The starting design was a 125-residue nanobody modelled against a bacterial hemerythrin-like domain-containing protein. It sat with its three CDRs against a largely helical patch and an adjoining loop. All structures and binding effects here were computed, and none were measured.

Target: METISNYLASDHRQCDDYFAMAEEFAAKQDWPATTASFEQFHSAMAHHFGMEEQVLFPAFERETGNTMGPTRMMRMEHEQMRDLFTHMAAAVAAQDADEYAGLSETLLIMLQQHNLKEEQVLYPMSDQALGARVPELLKQMKEAPGSAG

Starting nanobody: QVQLVESGGGSVQAGGSLRLSCAASGSTLSDYIFGWFRQAPGKEREGVAALDVEGGATYYADSVKGRFTVSLDNAKNTVYLQMNSLKPEDTALYYCAALDFGRPVEGGRGGYNYWGQGTQVTVSA

Predicted structure:
């Protein structure tokens, strides 16, 4: 059965794969491939955040009555990562391998910790809190255009 | 900093009940998720229940749904795990854990920042 947990964790793995690809090309200083792969990563992340911010987080907050809990913290971390994405995009455009490498080390740590909190806590709580509404919410997430990306 | 101390473990026959306690000391708990985990001999540690302190949302593993209940006593800063209809397969060392969502997970370890020492639960057939 498809759940919020397995659907969104699978999307995390796909984003991880795109990130690893961009890392590989940046390490080789292959800037055309880095540009293409970073854009693919950035777009995948924007879509992932869009599904959460437009569908999952509001549904969780409405169902639980809590806008000050874990979804608030995840929204704050999304904004921190968006700032990193902007700086990384600038580093790719400037073909600045050292700057990109430093930013991507910071992002890797932040993203891994962010995803663990979602996968081990928020997503399982969402599946239980939202119950029979989960199939409809998954459909909405799959149809969401995501953030501009 | 949060320190966690479990208690309430023991031996019980199948079908019985136990209530585990997790006394938390240190910071204000309102931003924390509390988790109960268990580890049977020779097995990996598994999550069994979790509680969002602020919102009251809970999670239960499929193996314990309907039998276990997690709750909080704010006055005592204590999280409880009420375990009913216990089965021999519930035998394990039970841990309380806490996650501050505003703090990064340190050291690349699992998703929870703070862990208790564990309390043993033994369910005989």
């Amino acid at each position: 059965m498809e759940t919020i947990s397995n659907y969104l964790a699978s999307d995390h793995r796909q984003c991880d794969d795109y990130f690893a690809m961009a890392e590989e090309f940046a390490a080789k200083q292959d800037w055309p491939a880095t540009t293409a792969s970073f854009e693919q990563f950035h777009s995948a992340m924007a879509h992932h955040f869009g599904m959460e911010e437009q569908v999952l987080f509001p549904a969780f907050e409405r169902e639980t009555g809590n806008t000050m809990g874990p979804t608030r913290m995840m929204r704050m971390e999304h904004e921190q990562m968006r700032d990193l994405f902007t700086h990384m995009a600038a580093a790719v455009a400037a073909q600045d391998a050292d700057e990109y490498a430093g930013l991507s080390e910071t992002l890797l740590i932040m993203l891994q910790q962010h995803n663990l909190k979602e996968e081990q806590v928020l997503y399982p709580m969402s599946d239980q809190a939202l119950g029979a509404r989960v199939p409809e919410l998954l459909k909405q997430m799959k149809e969401a255009p995501g953030s501009a990306g | 900093q949060v320190q966690l101390v479990e208690s309430g473990g023991g031996s019980v026959q199948a079908g019985g009940s136990l209530r585990l306690s997790c006394a938390a000391s240190g910071s204000t708990l309102s931003d924390y998720i509390f988790g109960w985990f268990r580890q049977a001999p020779g097995k990996e540690r598994e999550g069994v229940a979790a509680l969002d302190v602020e919102g009251g949302a809970t999670y239960y593993a499929d193996s314990v749904k309907g039998r276990f209940t997690v709750s909080l006593d704010n006055a005592k800063n204590t999280v409880y795990l009420q375990m009913n209809s216990l089965k021999p397969e519930d035998t394990a060392l039970y841990y309380c854990a806490a996650l501050d969502f505003g703090r990064p997970v340190e050291g690349g370890r699992g998703g929870y920042n703070y862990w208790g020492q564990g309390t043993q639960v033994t369910v005989s057939a």

Numbering runs sequentially along each chain, with no antibody scheme. In CDR3, F101 lay against target P70, M73, M74, K117 and V121, while the loop's backbone hydrogen-bonded to target K117 and Q113. In CDR2, D52 hydrogen-bonded to target N66, and Y59 rested on target P124 and Q128. Binder I33 and Y112 both touched target V121. Each variant was compared with the parent sequence, meaning the best design up to that point.

A57V, in CDR2, was predicted to be harmless but no improvement, so the parent stayed. The alanine had only grazed target F60, T64 and M125. Valine offered more hydrophobic surface, but its pose was too uncertain to show whether that was used.

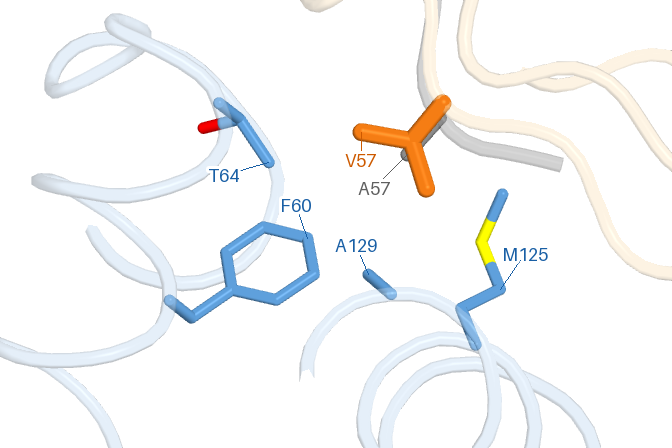
A57V near target F60, T64 and M125, with the old side chain gray, the new one orange and target residues blue, as in all close-ups. Dashes in these pictures mark polar contacts in a single prediction; some don't hold up in repeat predictions, and the text doesn't count them.

The calculation disfavored the next variant, D52W with F101L and E106T. It replaced both the aspartate bonded to target N66 and the ring at the center of the CDR3 contact, while E106 had no steady partner. No reliable pose emerged, and no single mutation could be blamed.

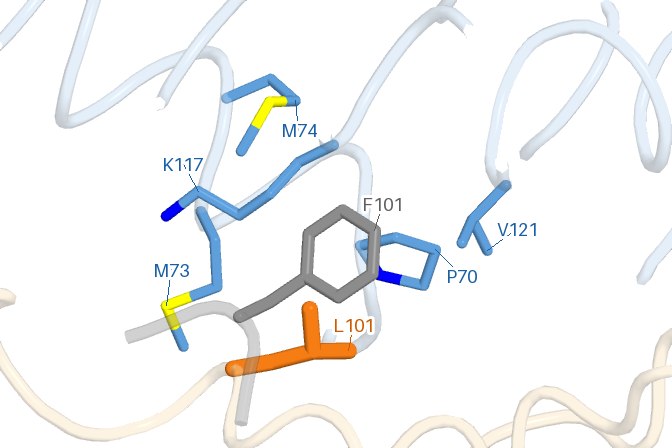
F101L laid onto the parent pose, near target P70, M73 and K117.

L51P, D52P and Y59R, all in CDR2, were together predicted to be harmful. L51 had hardly reached target M125, but D52 and Y59 both made real contacts. The variant could not be placed confidently. Consecutive prolines may have strained the loop, and arginine lacks the ring that had covered target P124.

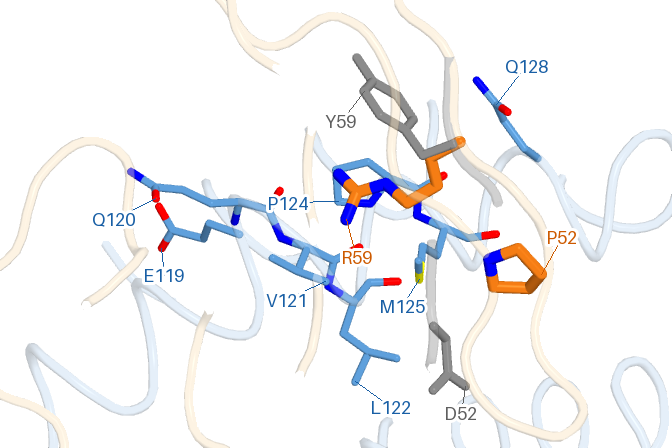
Y59R and D52P laid onto the parent pose, near target P124, M125 and Q128.

D52E alone was disfavored too. The aspartate had bonded to target N66 and touched M125, whereas glutamate gave no dependable pose. The charge was unchanged, so perhaps the extra methylene put the carboxylate out of position for N66.

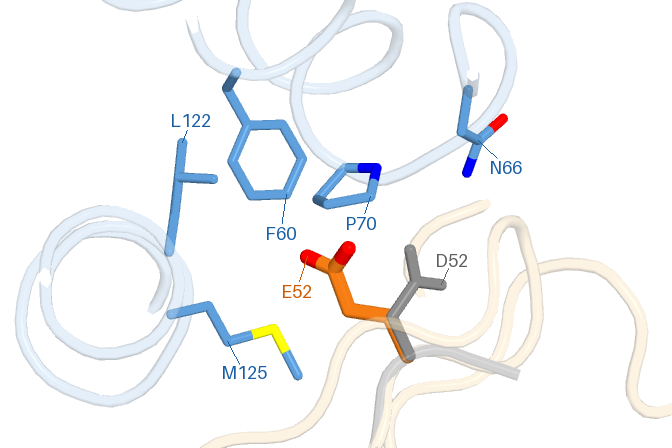
D52E laid onto the parent pose, near target F60, N66 and M125.

S30R, D52W and E106T were strongly favored and became the parent sequence. W52 gave up the hydrogen bond but spread across target F60, T64, N66, G69, P70 and M125, a mostly nonpolar surface suited to an indole. Positions 30 (CDR1) and 106 (CDR3) had no steady contact before or after. Tryptophan was therefore the likeliest contributor, though it was never tested alone, and the earlier variant containing it had fared poorly.

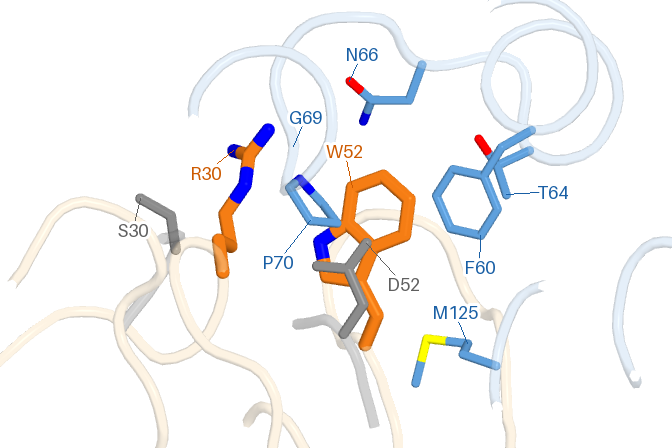
D52W and S30R, with target F60, T64, N66, P70 and M125.

Adding A57I, P104N and V105T was predicted to be harmful. I57 reached target F60, T64 and A129 instead of M125. In CDR3, N104 made only glancing contacts, and T105 lost the valine's packing on target L116 and K117. Binder L99 gained a contact with K117, but the backbone hydrogen bonds from F101 and R103 to that lysine disappeared. Losing the proline may have loosened the loop.

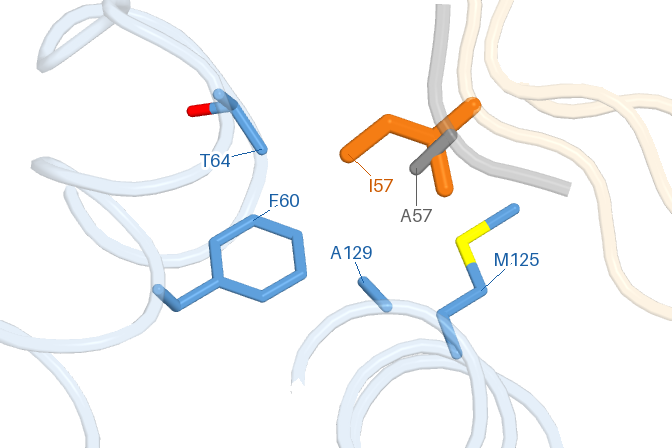
A57I near target F60, T64, M125 and A129.

Y59W, G102S and V105T proved helpful in the prediction and were carried forward. The larger ring at 59 kept target P124 and Q128 and added M125. S102 settled against target M73, which glycine had only brushed. T105 stayed on target K117 and made a backbone hydrogen bond to Q113. Each looked useful, but their shares could not be separated.

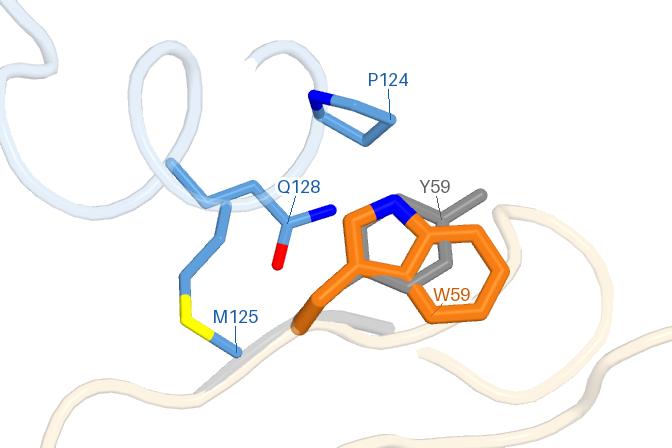
Y59W with target P124, M125 and Q128.

The calculation heavily disfavored G55Y, P104L and G108K. Binder G55 had lightly touched target T64 and N66, P104 had skimmed Q113, and G108 had no steady contact. No convincing pose remained. Glycine and proline often set a loop's shape, so these residues may have mattered more than their contacts suggested.

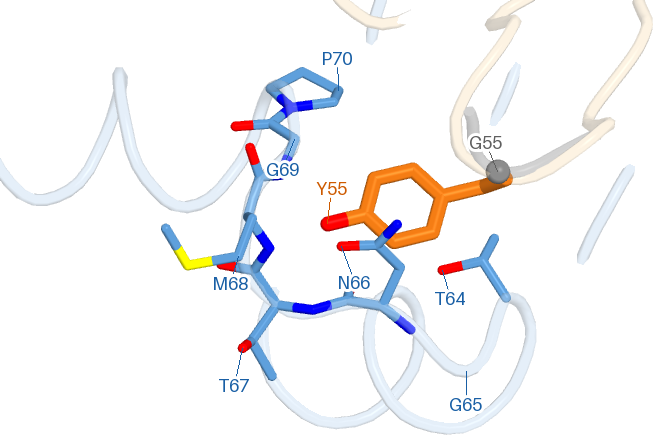
G55Y laid onto the parent pose, near target T64, G65 and N66.

F101H by itself was predicted to be very harmful. Histidine kept the backbone bond and packing with target K117 but lost P70, M73, M74 and V121. The pose shifted, and binder W52 slid from target F60, T64 and N66 over to M73 and M74. A polar ring was probably a poor match for this greasy patch.

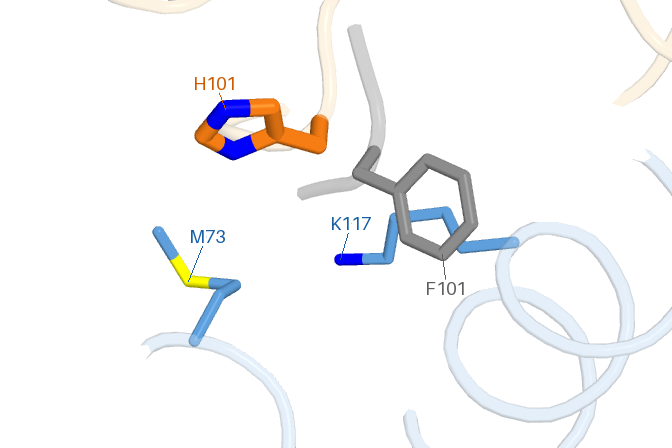
F101H with target M73 and K117, the old binder laid onto the new pose.

W52K, F101D and S102T were also strongly disfavored, with no trustworthy pose. W52 and F101 had covered much of the hydrophobic surface, and S102 had touched target M73. Burying charges where those two rings had been would plausibly be costly.

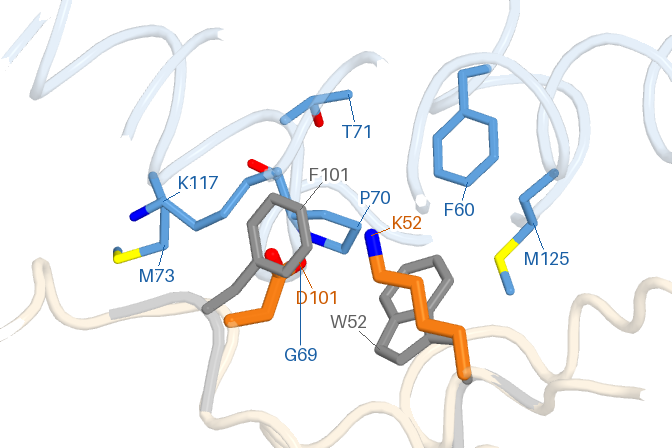
F101D and W52K laid onto the parent pose, near target F60, P70, M73 and M125.

F101L on its own was predicted to be helpful and joined the parent sequence. Leucine held target P70 and M73 and added G69, while releasing M74, K117 and V121. Binder G107 gained a backbone hydrogen bond to target Q113, although R103 lost its bond to K117 and S102 its packing on M73. A compact hydrophobe may have let CDR3 settle differently. The same mutation had been disfavored earlier alongside D52W and E106T, both now present, so the rest of the sequence evidently mattered.

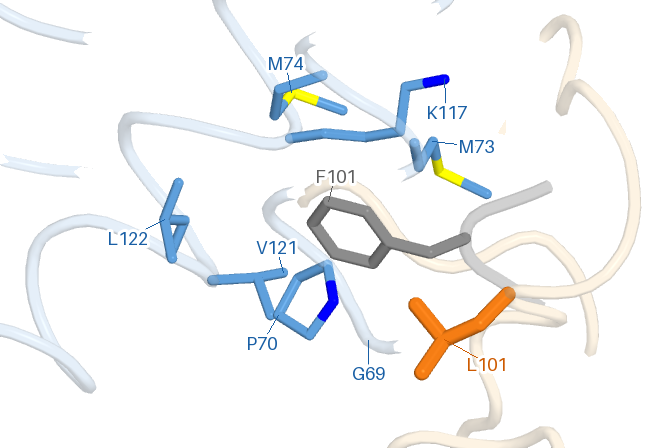
F101L with target G69, P70, M73 and K117.

For L101V, G107S and Y112L, the prediction was substantial harm. The shorter valine kept target G69 and P70 but not M73, and S107 lost the bond to Q113. L112 still touched target V121, but binder L99 moved from V121 to M73. New contacts from binder P104 and G108 apparently did not compensate.

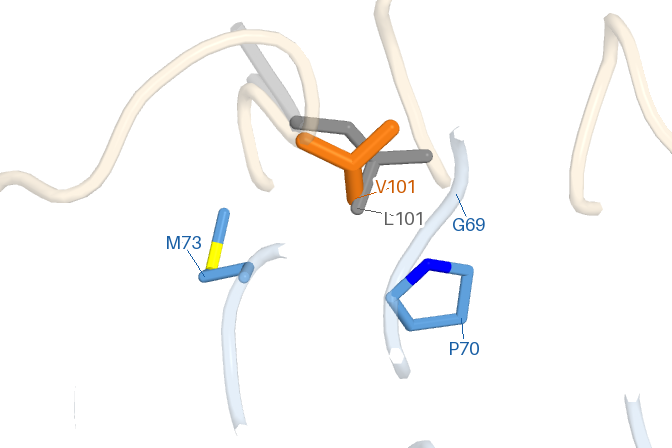
L101V with target G69, P70 and M73.

The single CDR3 mutation L99E was strongly disfavored. Leucine had lain against target K117 and V121, and glutamate left no credible pose. A salt bridge to the lysine might look tempting, but the position probably needed nonpolar contact with the valine and the lysine's hydrocarbon stem.

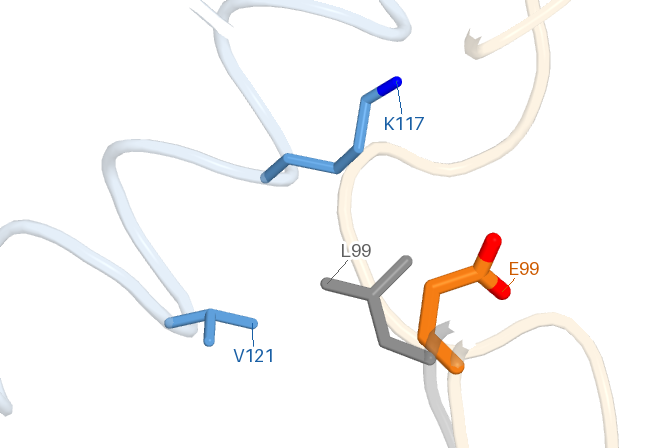
L99E laid onto the parent pose, near target K117 and V121.

G107D was likewise predicted to do considerable harm. The glycine backbone had hydrogen-bonded to target Q113, while aspartate made no lasting contact. Since serine had also lost that bond, the loop may need a conformation that only glycine adopts easily.

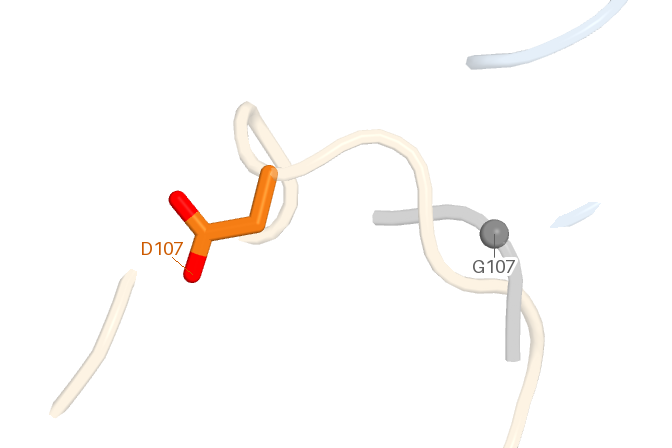
G107D, with the old binder laid onto the new pose and no target residue close enough to draw.

G55L, R103Y and G108F were disfavored by a wide margin. The original residues had made only faint contacts, G55 with target T64 and N66, R103 with M73, and G108 with L116. With no reliable pose, the cause stayed unclear, though bulky replacements for two loop glycines were again suspect.

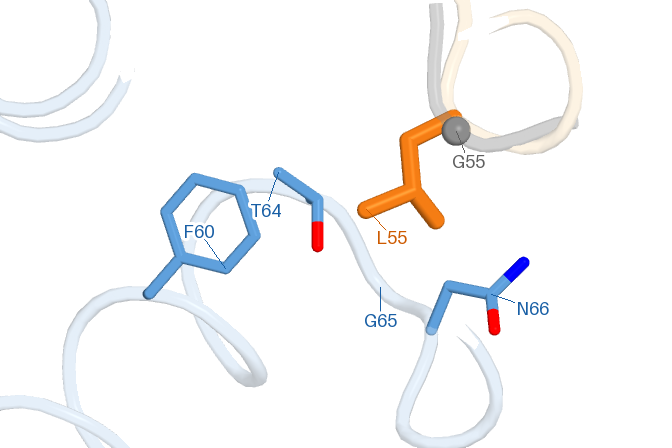
G55L laid onto the parent pose, near target F60, T64 and N66.

The best design overall carried S30R, D52W, Y59W, F101L, G102S, V105T and E106T. The calculation strongly favored it over the start and modelled its interface with confidence.

Final nanobody: QVQLVESGGGSVQAGGSLRLSCAASGSTLRDYIFGWFRQAPGKEREGVAALWVEGGATWYADSVKGRFTVSLDNAKNTVYLQMNSLKPEDTALYYCAALDLSRPTTGGRGGYNYWGQGTQVTVSA

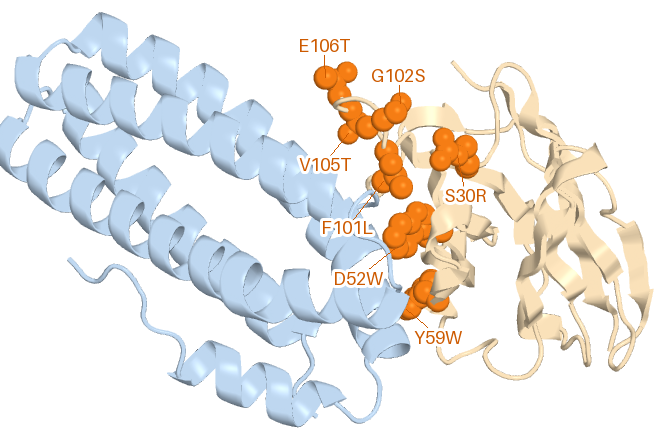
The final complex, with the target pale blue, the binder pale orange and the changed side chains as orange spheres.

For this target, the predictions favored broad hydrophobic cover. That meant tryptophan at binder position 52 over target F60, P70 and M125, tryptophan at 59 over P124, M125 and Q128, and leucine at 101 against G69, P70 and M73. Binder I33, L99 and Y112 surrounded target V121. Hydrogen bonds completed the interface, from binder T105 to target K117 and from the backbones of framework Y60 and CDR3 G107 to target Q128 and Q113.

The predictions argued against a charge at binder positions 52, 99 or 101, histidine at 101, and a side chain at 107. Prolines at 51 and 52, extra bulk at 57, and replacements of G55, P104 or G108 also brought no predicted gain, though most of those were tested only in combination.